# Redesigning a minibinder against a STAS/SEC14 domain protein

The target is a STAS/SEC14 domain-containing protein from unclassified Sphingobacteriales.

Target sequence: MNVIIHHEKFKLSVLEDSHLQLSVSGDLHQLEVESIFIGLEQGLEQLRRADGKKVLLADVTKLADVHASGRRVVFLRLYNLGFDRIACFGRTSYIKYLIQFIIIGLRMSDRIRYFESEAAAREWLNS

Starting minibinder: MKEEKKKRLKEEMEYAYKAADAIIDGSGLSDKEKKKLKRAIKKELYSYYKDAKDGDDDDGKSLKEIIFIVIEAVIFIIKEKKKKEKQ

Here is the predicted structure of the unmutated complex.
């Protein structure tokens, strides 16, 4: 697994034949979210799946909030990266619904799902 | 204390839905798209209410932010629809 970002609030890695792996914590604003998206672009360039698909596993267990300025970046940038599947996992909390409503707004319910366990997220991501 | 929290959460869910409903109704979306979006929003707001009324992590700030996030999502859908119709 190749580390692309190692930051106090987020870590991004590439498992070259499988997926991008993201973990995030704390409060994210515009600059943090923009840094994550720069890393995601770099990670997609390194991804070498046999089927060519773009796949992300996101651990949001420690995420406290994505502020409005950060949410704006997600709305503007995420769809165009062309992910085929994004599996998020975390707690049953405010963050679950923040992410669910972002998914609705992006109209990506067929490609992004939120799970309450890592095992369920990985199962769906590989199905 | 629990009954007061439950009442507040239900009122906020209903307010969020009413706000979203009004914005969707005033949009240029087709009747089919309006119904689909309203159903999706209502389903997730109800799920939020069910989880939040029994959870420990919910506070007044988190509940207020749900309203804003719902409105942001609806507005984004409407803007992207209009943008694609001009292309």
């Amino acid at each position: 697994m190749n580390v692309i970002i190692h930051h106090e609030k987020f870590k991004l890695s590439v498992l070259e034949d499988s997926h991008l792996q993201l973990s995030v914590s704390g409060d994210l604003h515009q600059l943090e979210v923009e840094s994550i998206f720069i890393g995601l672009e770099q990670g997609l360039e390194q991804l070498r799946r046999a089927d060519g698909k773009k796949v992300l596993l996101a651990d949001v267990t420690k995420l406290a909030d994505v502020h409005a300025s950060g949410r704006r970046v997600v709305f503007l940038r995420l769809y165009n990266l062309g992910f085929d599947r994004i599996a998020c996992f975390g707690r049953t909390s405010y963050i679950k619904y923040l992410i669910q409503f972002i998914i609705i707004g992006l109209r990506m319910s067929d490609r992004i799902r939120y799970f309450e366990s890592e095992a369920a997220a990985r199962e769906w991501l590989n199905s | 204390m629990k009954e007061e929290k439950k009442k507040r959460l239900k009122e906020e869910m209903e307010y969020a839905y009413k706000a979203a409903d009004a914005i969707i109704d005033g949009s240029g979306l087709s009747d089919k798209e309006k119904k689909k979006l309203k159903r999706a929003i209502k389903k997730e707001l109800y799920s939020y209410y069910k989880d939040a009324k029994d959870g420990d992590d919910d506070d007044g700030k988190s509940l207020k932010e749900i309203i804003f996030i719902v409105i942001e999502a609806v507005i984004f859908i409407i803007k992207e629809k209009k943008k694609k119709e001009k292309q």

All structures and binding effects here are model predictions, so experiments could tell a different story.

## I41->F

What does an aromatic ring do at binder position 41? I41, in helix 2, only grazes the target's F101.

Predicted binding is essentially unchanged, and the starting design remains the parent. Phenylalanine reaches target F101 and I104, but binder D51 loses its salt bridge to target K96, perhaps offsetting the added contact.

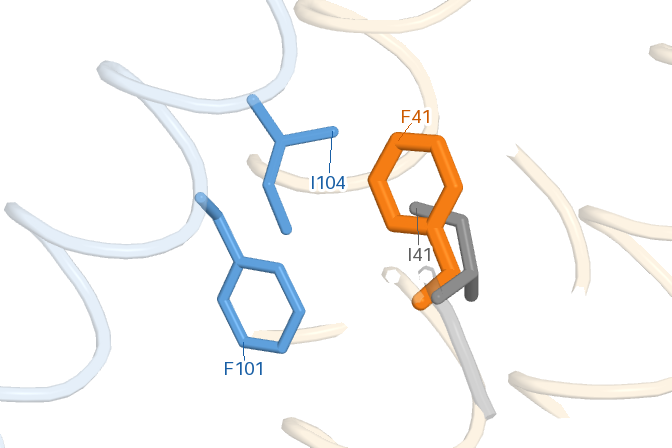
I41->F beside target F101 and I104, with the old side chain gray, the new one orange and target residues blue. These views use one predicted model apiece and draw its polar contacts as dashes; the text goes by what most predictions agree on, which may be fewer bonds.

## I41->Q + E72->K

What if I41 turns polar while E72 reverses its charge? I41 brushes target F101, and E72, in helix 3, forms a salt bridge with target R71.

The result is a large predicted loss, with no reliable placement of the binder. Lysine may repel R71, and glutamine may suit the greasy F101 poorly, but this candidate cannot separate the two.

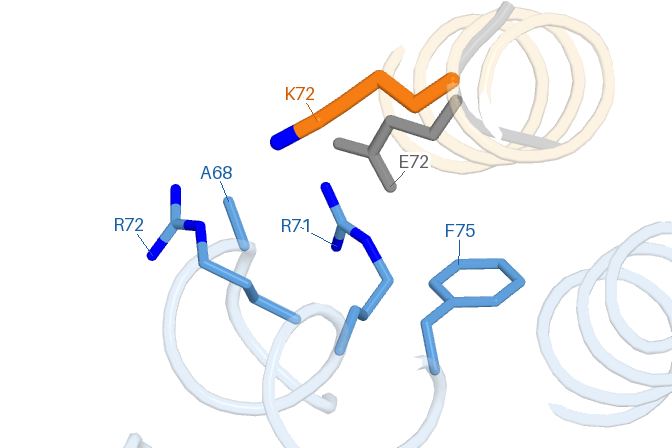
E72->K laid onto the parent's pose, near target A68, R71, R72 and F75.

## I66->M

How does a flexible, unbranched side chain fare in helix 3? I66 rests against the target's Y94 and Y97.

The substitution is predicted to improve binding, and this candidate becomes the parent. M66 keeps both tyrosines and adds target F101, probably because its longer chain can bend among the rings. The gain comes even though D51's salt bridge to target K96 disappears.

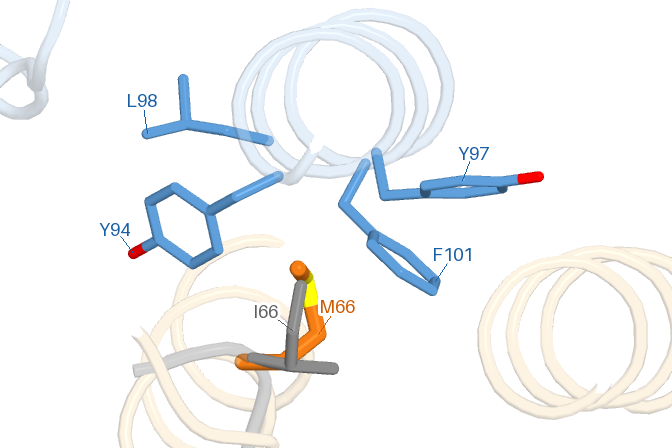
I66->M among target Y94, Y97, L98 and F101.

## K79->E

Does charge matter away from the interface? K79, in helix 3, has no consistent contact with the target.

Glutamate is predicted to stabilize the complex and is carried forward. It makes no consistent contact either, and binder I69 loses touch with target F101, so the contacts do not explain the gain. An effect on the binder's overall charge is one possibility.

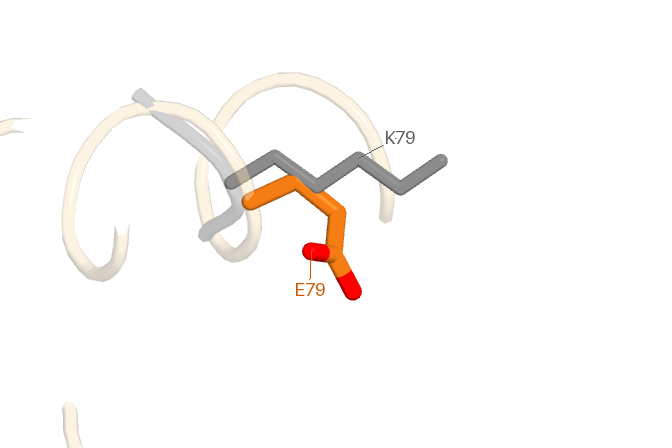
K79->E, with no target residue close enough to be drawn.

## E44->A

What happens when E44 is cut back to a methyl group? This helix 2 residue lies across target Q100, F101 and I104.

A predicted loss follows, and the parent stays. Alanine retains only F101, while binder I77 slips off target I104. The reduced coverage may matter in this parent, even though binder A40 and I69 pick up contacts.

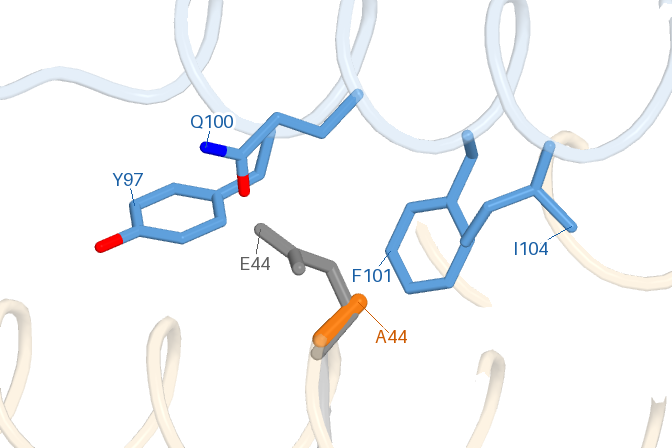
E44->A near target Y97, Q100, F101 and I104.

## E44->G + V70->T

How about glycine at 44 together with threonine at 70? E44 spans target Q100, F101 and I104, while V70 meets F101 from helix 3.

The pair is predicted to destabilize the complex severely, leaving no dependable binding arrangement. Glycine can loosen a helix, and threonine brings a hydroxyl to a nonpolar contact. Either or both could be responsible.

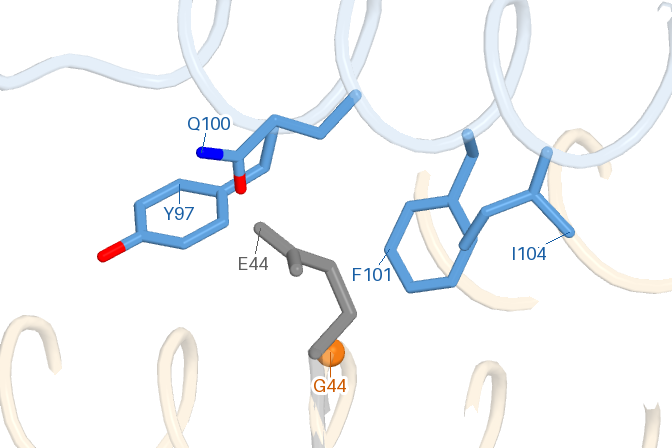
E44->G near target Y97, Q100, F101 and I104.

## I77->V

What is one carbon worth at position 77? I77, in helix 3, touches target I104, G105 and R107.

Predicted binding holds steady, so the parent is retained. Valine keeps G105 and R107 but gives up I104, which binder A40 now touches, possibly making up the difference.

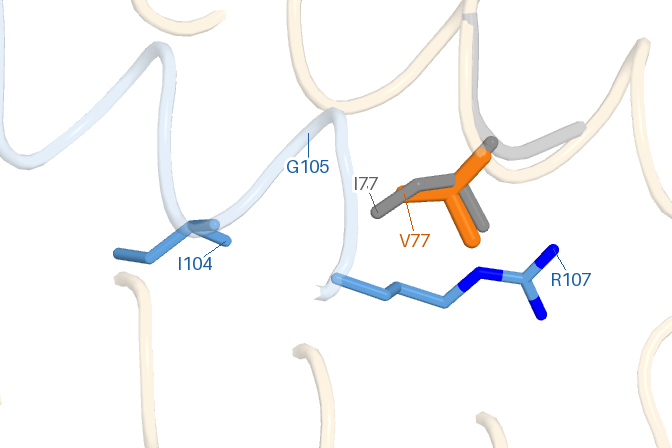
I77->V beside target I104, G105 and R107.

## I41->V

Does the same trim matter at position 41? The parent's isoleucine makes only a glancing contact with target F101.

Valine is predicted to impair binding sharply and is dropped. It grazes F101 just as isoleucine does, so the contacts offer no explanation. The position may help shape the binder's own core.

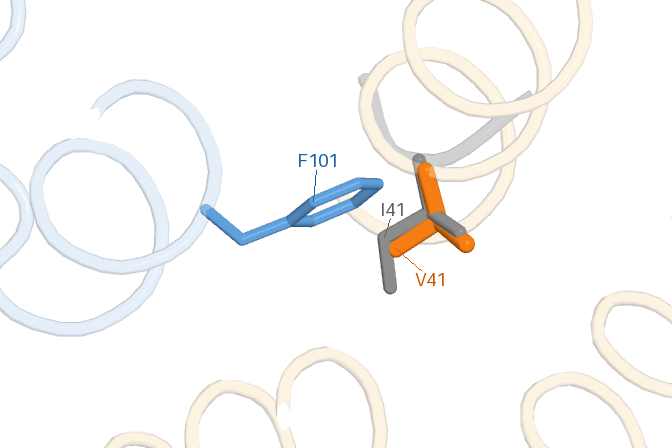
I41->V beside target F101.

## G28->S + V70->A

What comes of pairing a loop substitution with a smaller side chain at 70? G28 has no lasting target contact, while V70 leans on target F101.

Together they bring a predicted gain and form the new parent. S28 stays clear of the target and A70 still touches F101. Binder I69 trades target Y94 for F101, and D51 leaves target T92. Alanine may let helix 3 settle closer, or serine may steady the loop, but neither is tested alone.

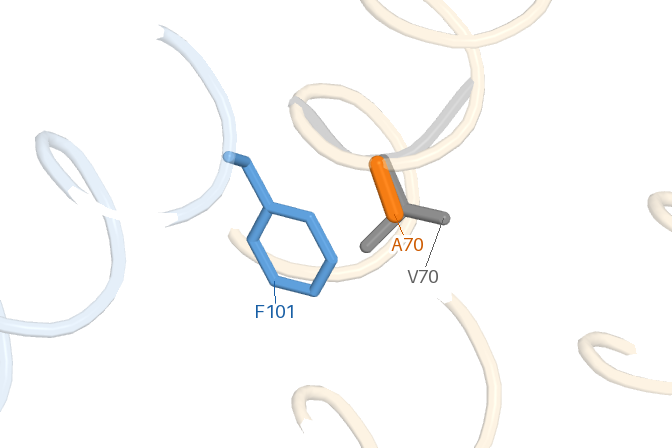
V70->A beside target F101.

## A16->G + A40->D

How does the binder respond to replacing two alanines? A16, in helix 1, makes no regular target contact, and A40, in helix 2, touches target I104.

This candidate is predicted to improve binding, and both substitutions pass into the parent. G16 remains off the interface and D40 still touches I104. The contacts reveal neither why the pair helps nor which member matters.

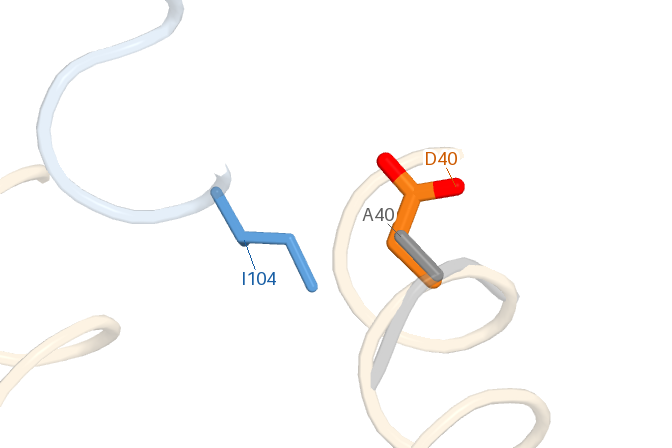
A40->D beside target I104.

## E65->T

What does a short, neutral side chain do at 65? E65, in helix 3, forms a salt bridge with target R71 and lies against target Y94.

There is no clear predicted change, and the parent stands. Threonine loses the bridge but keeps Y94, which binder I69 also regains. This particular charge pair appears dispensable.

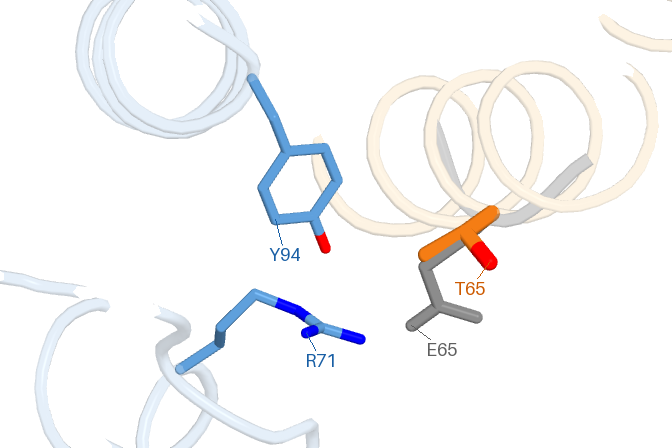
E65->T near target R71 and Y94.

## E44->M

Does it matter whether the long side chain at 44 is charged? E44 covers target Q100, F101 and I104.

Methionine comes out about level in predicted binding and is not adopted. It keeps all three contacts and adds target Y97, which suggests that neither the charge nor the extra contact counts for much.

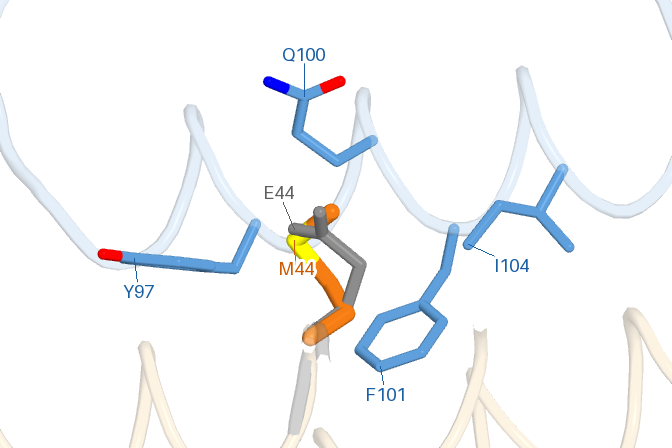
E44->M near target Y97, Q100, F101 and I104.

## L63->A + E65->D

What if two helix 3 side chains shrink together? L63 has no persistent target contact, while E65 pairs with target R71 and touches target Y94.

The predicted effect is negligible, leaving the parent in place. A63 stays off the target, and D65 keeps Y94 but loses R71, again suggesting that bridge is optional. Binder Y48 also loses Y94, and M66 loses target L98.

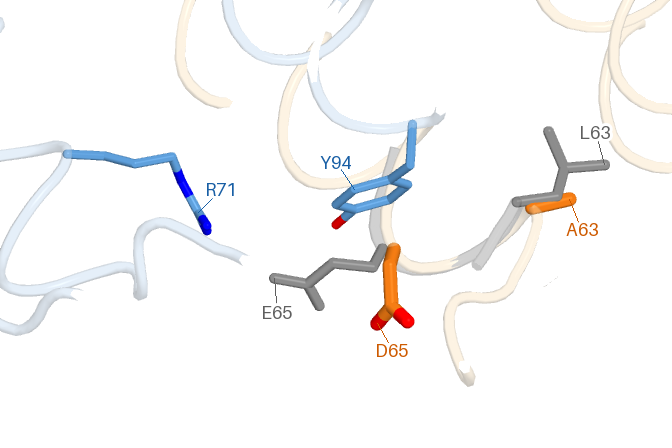
L63->A + E65->D, with target R71 and Y94.

## F68->E

How does another acid near the target's R71 fare? F68, in helix 3, only skims that arginine.

Predicted binding scarcely moves, so F68 stays. Glutamate also just skims R71 and forms no salt bridge, probably because the position is too peripheral.

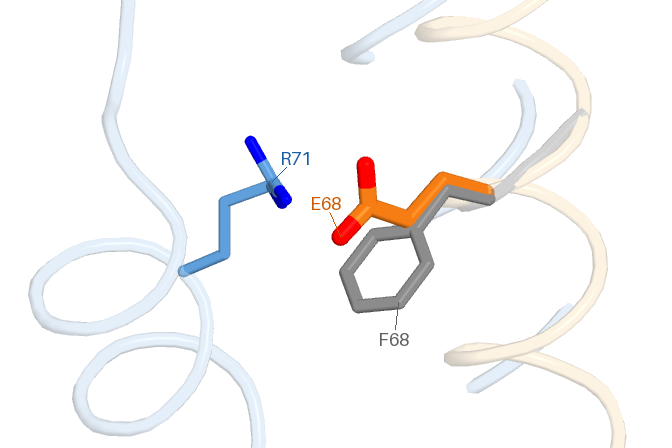
F68->E near target R71.

## I41->W

What does the largest side chain do at 41? In the current parent, I41 sits against target F101.

Tryptophan produces a large predicted loss and is set aside. It still touches F101, but binder I69 loses that ring and picks up target Y94, while E44 gains target Y97. The bulk may shift the helices. With valine also costly and phenylalanine neutral, the position seems to accept a limited range of sizes.

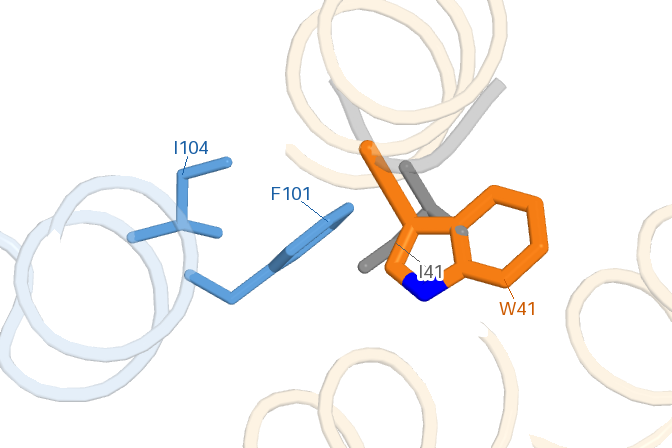
W41, from I41->W, beside target F101 and I104.

## E65->F + A70->F

What do two new rings do on helix 3? E65 engages target R71 and Y94, and A70 touches target F101.

They are predicted to impair binding severely, and the binder finds no convincing position. Since 65 can lose its salt bridge without harm, crowding is the likelier cause, perhaps at 70, though neither substitution is isolated.

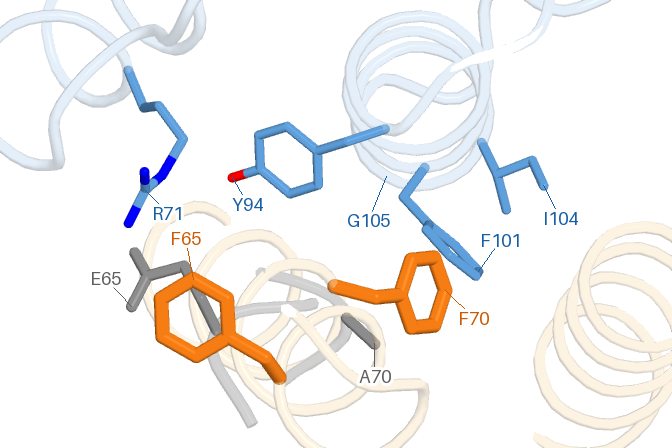
E65->F + A70->F, with target R71, Y94, F101, I104 and G105.

## E72->L

What happens when position 72 becomes hydrophobic? E72's contact is its salt bridge with target R71.

Leucine is predicted to destabilize the complex greatly, so the parent keeps E72. L72 touches target F75, but that apparently cannot replace the charge pair. This fits the earlier candidate containing E72->K and suggests that R71's important partner is E72.

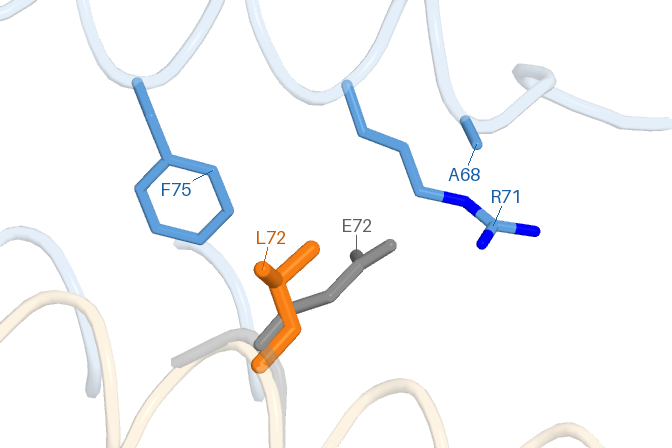
E72->L near target A68, R71 and F75.

## D51->E

What does a longer acid do at 51? D51, in helix 2, both hydrogen bonds to and rests against target Y97.

The prediction shows no real difference, and the parent is unchanged. Glutamate preserves both interactions and adds a hydrogen bond to target S93. That bond may merely replace one with water.

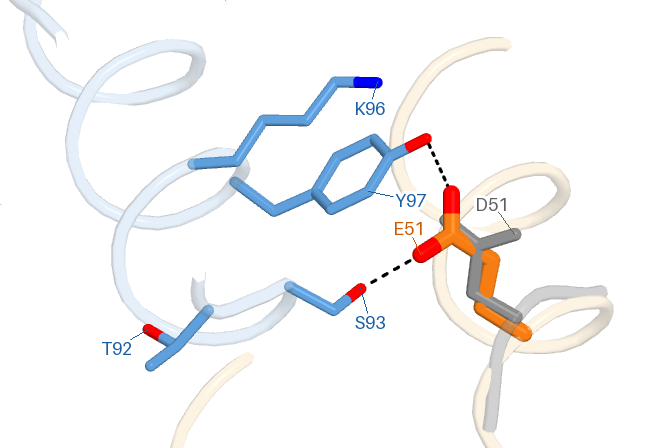
D51->E near target T92, S93, K96 and Y97.

## E44->A in the current parent

How does alanine at 44 behave now that the binder has changed elsewhere? E44 still spans target Q100, F101 and I104.

This time the predicted effect is neutral, and E44 is retained. Alanine again touches only F101, but I77 holds on to target I104. The substitutions adopted since may have made the interface less reliant on position 44.

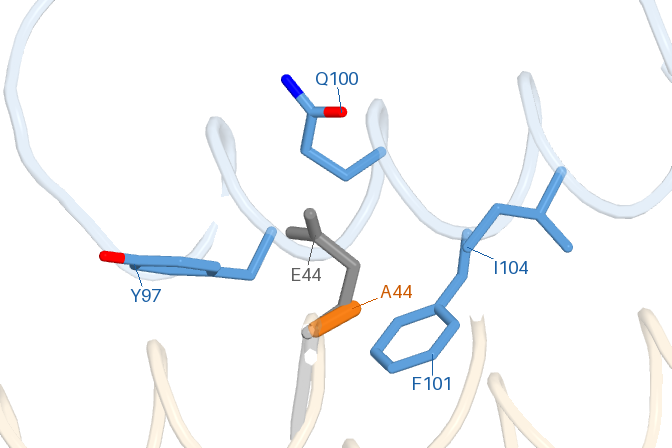
E44->A in the current parent, near target Y97, Q100, F101 and I104.

## What this target wants from a binder

The best design carries A16->G + G28->S + A40->D + I66->M + V70->A + K79->E. It shows a large predicted gain over the start and a confidently modelled interface.

Final sequence: MKEEKKKRLKEEMEYGYKAADAIIDGSSLSDKEKKKLKRDIKKELYSYYKDAKDGDDDDGKSLKEMIFIAIEAVIFIIEEKKKKEKQ

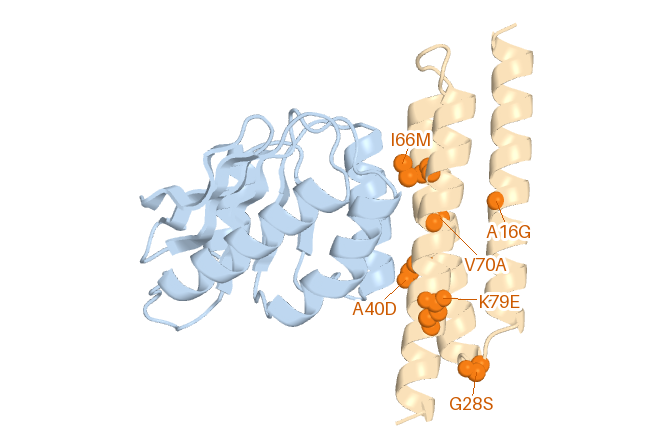
The whole final complex, with the target pale blue, the binder pale orange and side chains that differ from the start as orange spheres.

The predictions favor closely fitted hydrophobic side chains from helices 2 and 3 over target Y94, Y97, L98 and F101. Flexible M66 reaches all four and is the only interface substitution with a predicted gain on its own. Binder I41, L45, I69 and A70 help surround F101. Position 41 accepts isoleucine or phenylalanine, and a small side chain suits 70, although alanine arrives there as part of a pair.

Binder S47, Y48 and D51 engage target Y97, with either acid serving at 51. Further along, binder F76 meets target F75 and L106, and I77 covers target I104, G105 and R107, with valine also tolerated. Binder E33 forms a salt bridge with R107, though it and several of these positions are never varied.

The charge the predictions most clearly favor at the interface is binder E72, opposite target R71. Positions 65 and 68 are more forgiving, as is 44, depending on the parent. E79 also brings a predicted gain without touching the target.

The predictions argue against removing the acid at 72 and against valine or tryptophan at 41. They also disfavor glycine at 44 combined with threonine at 70, and phenylalanines at both 65 and 70. An extra contact alone is no guarantee of a predicted gain.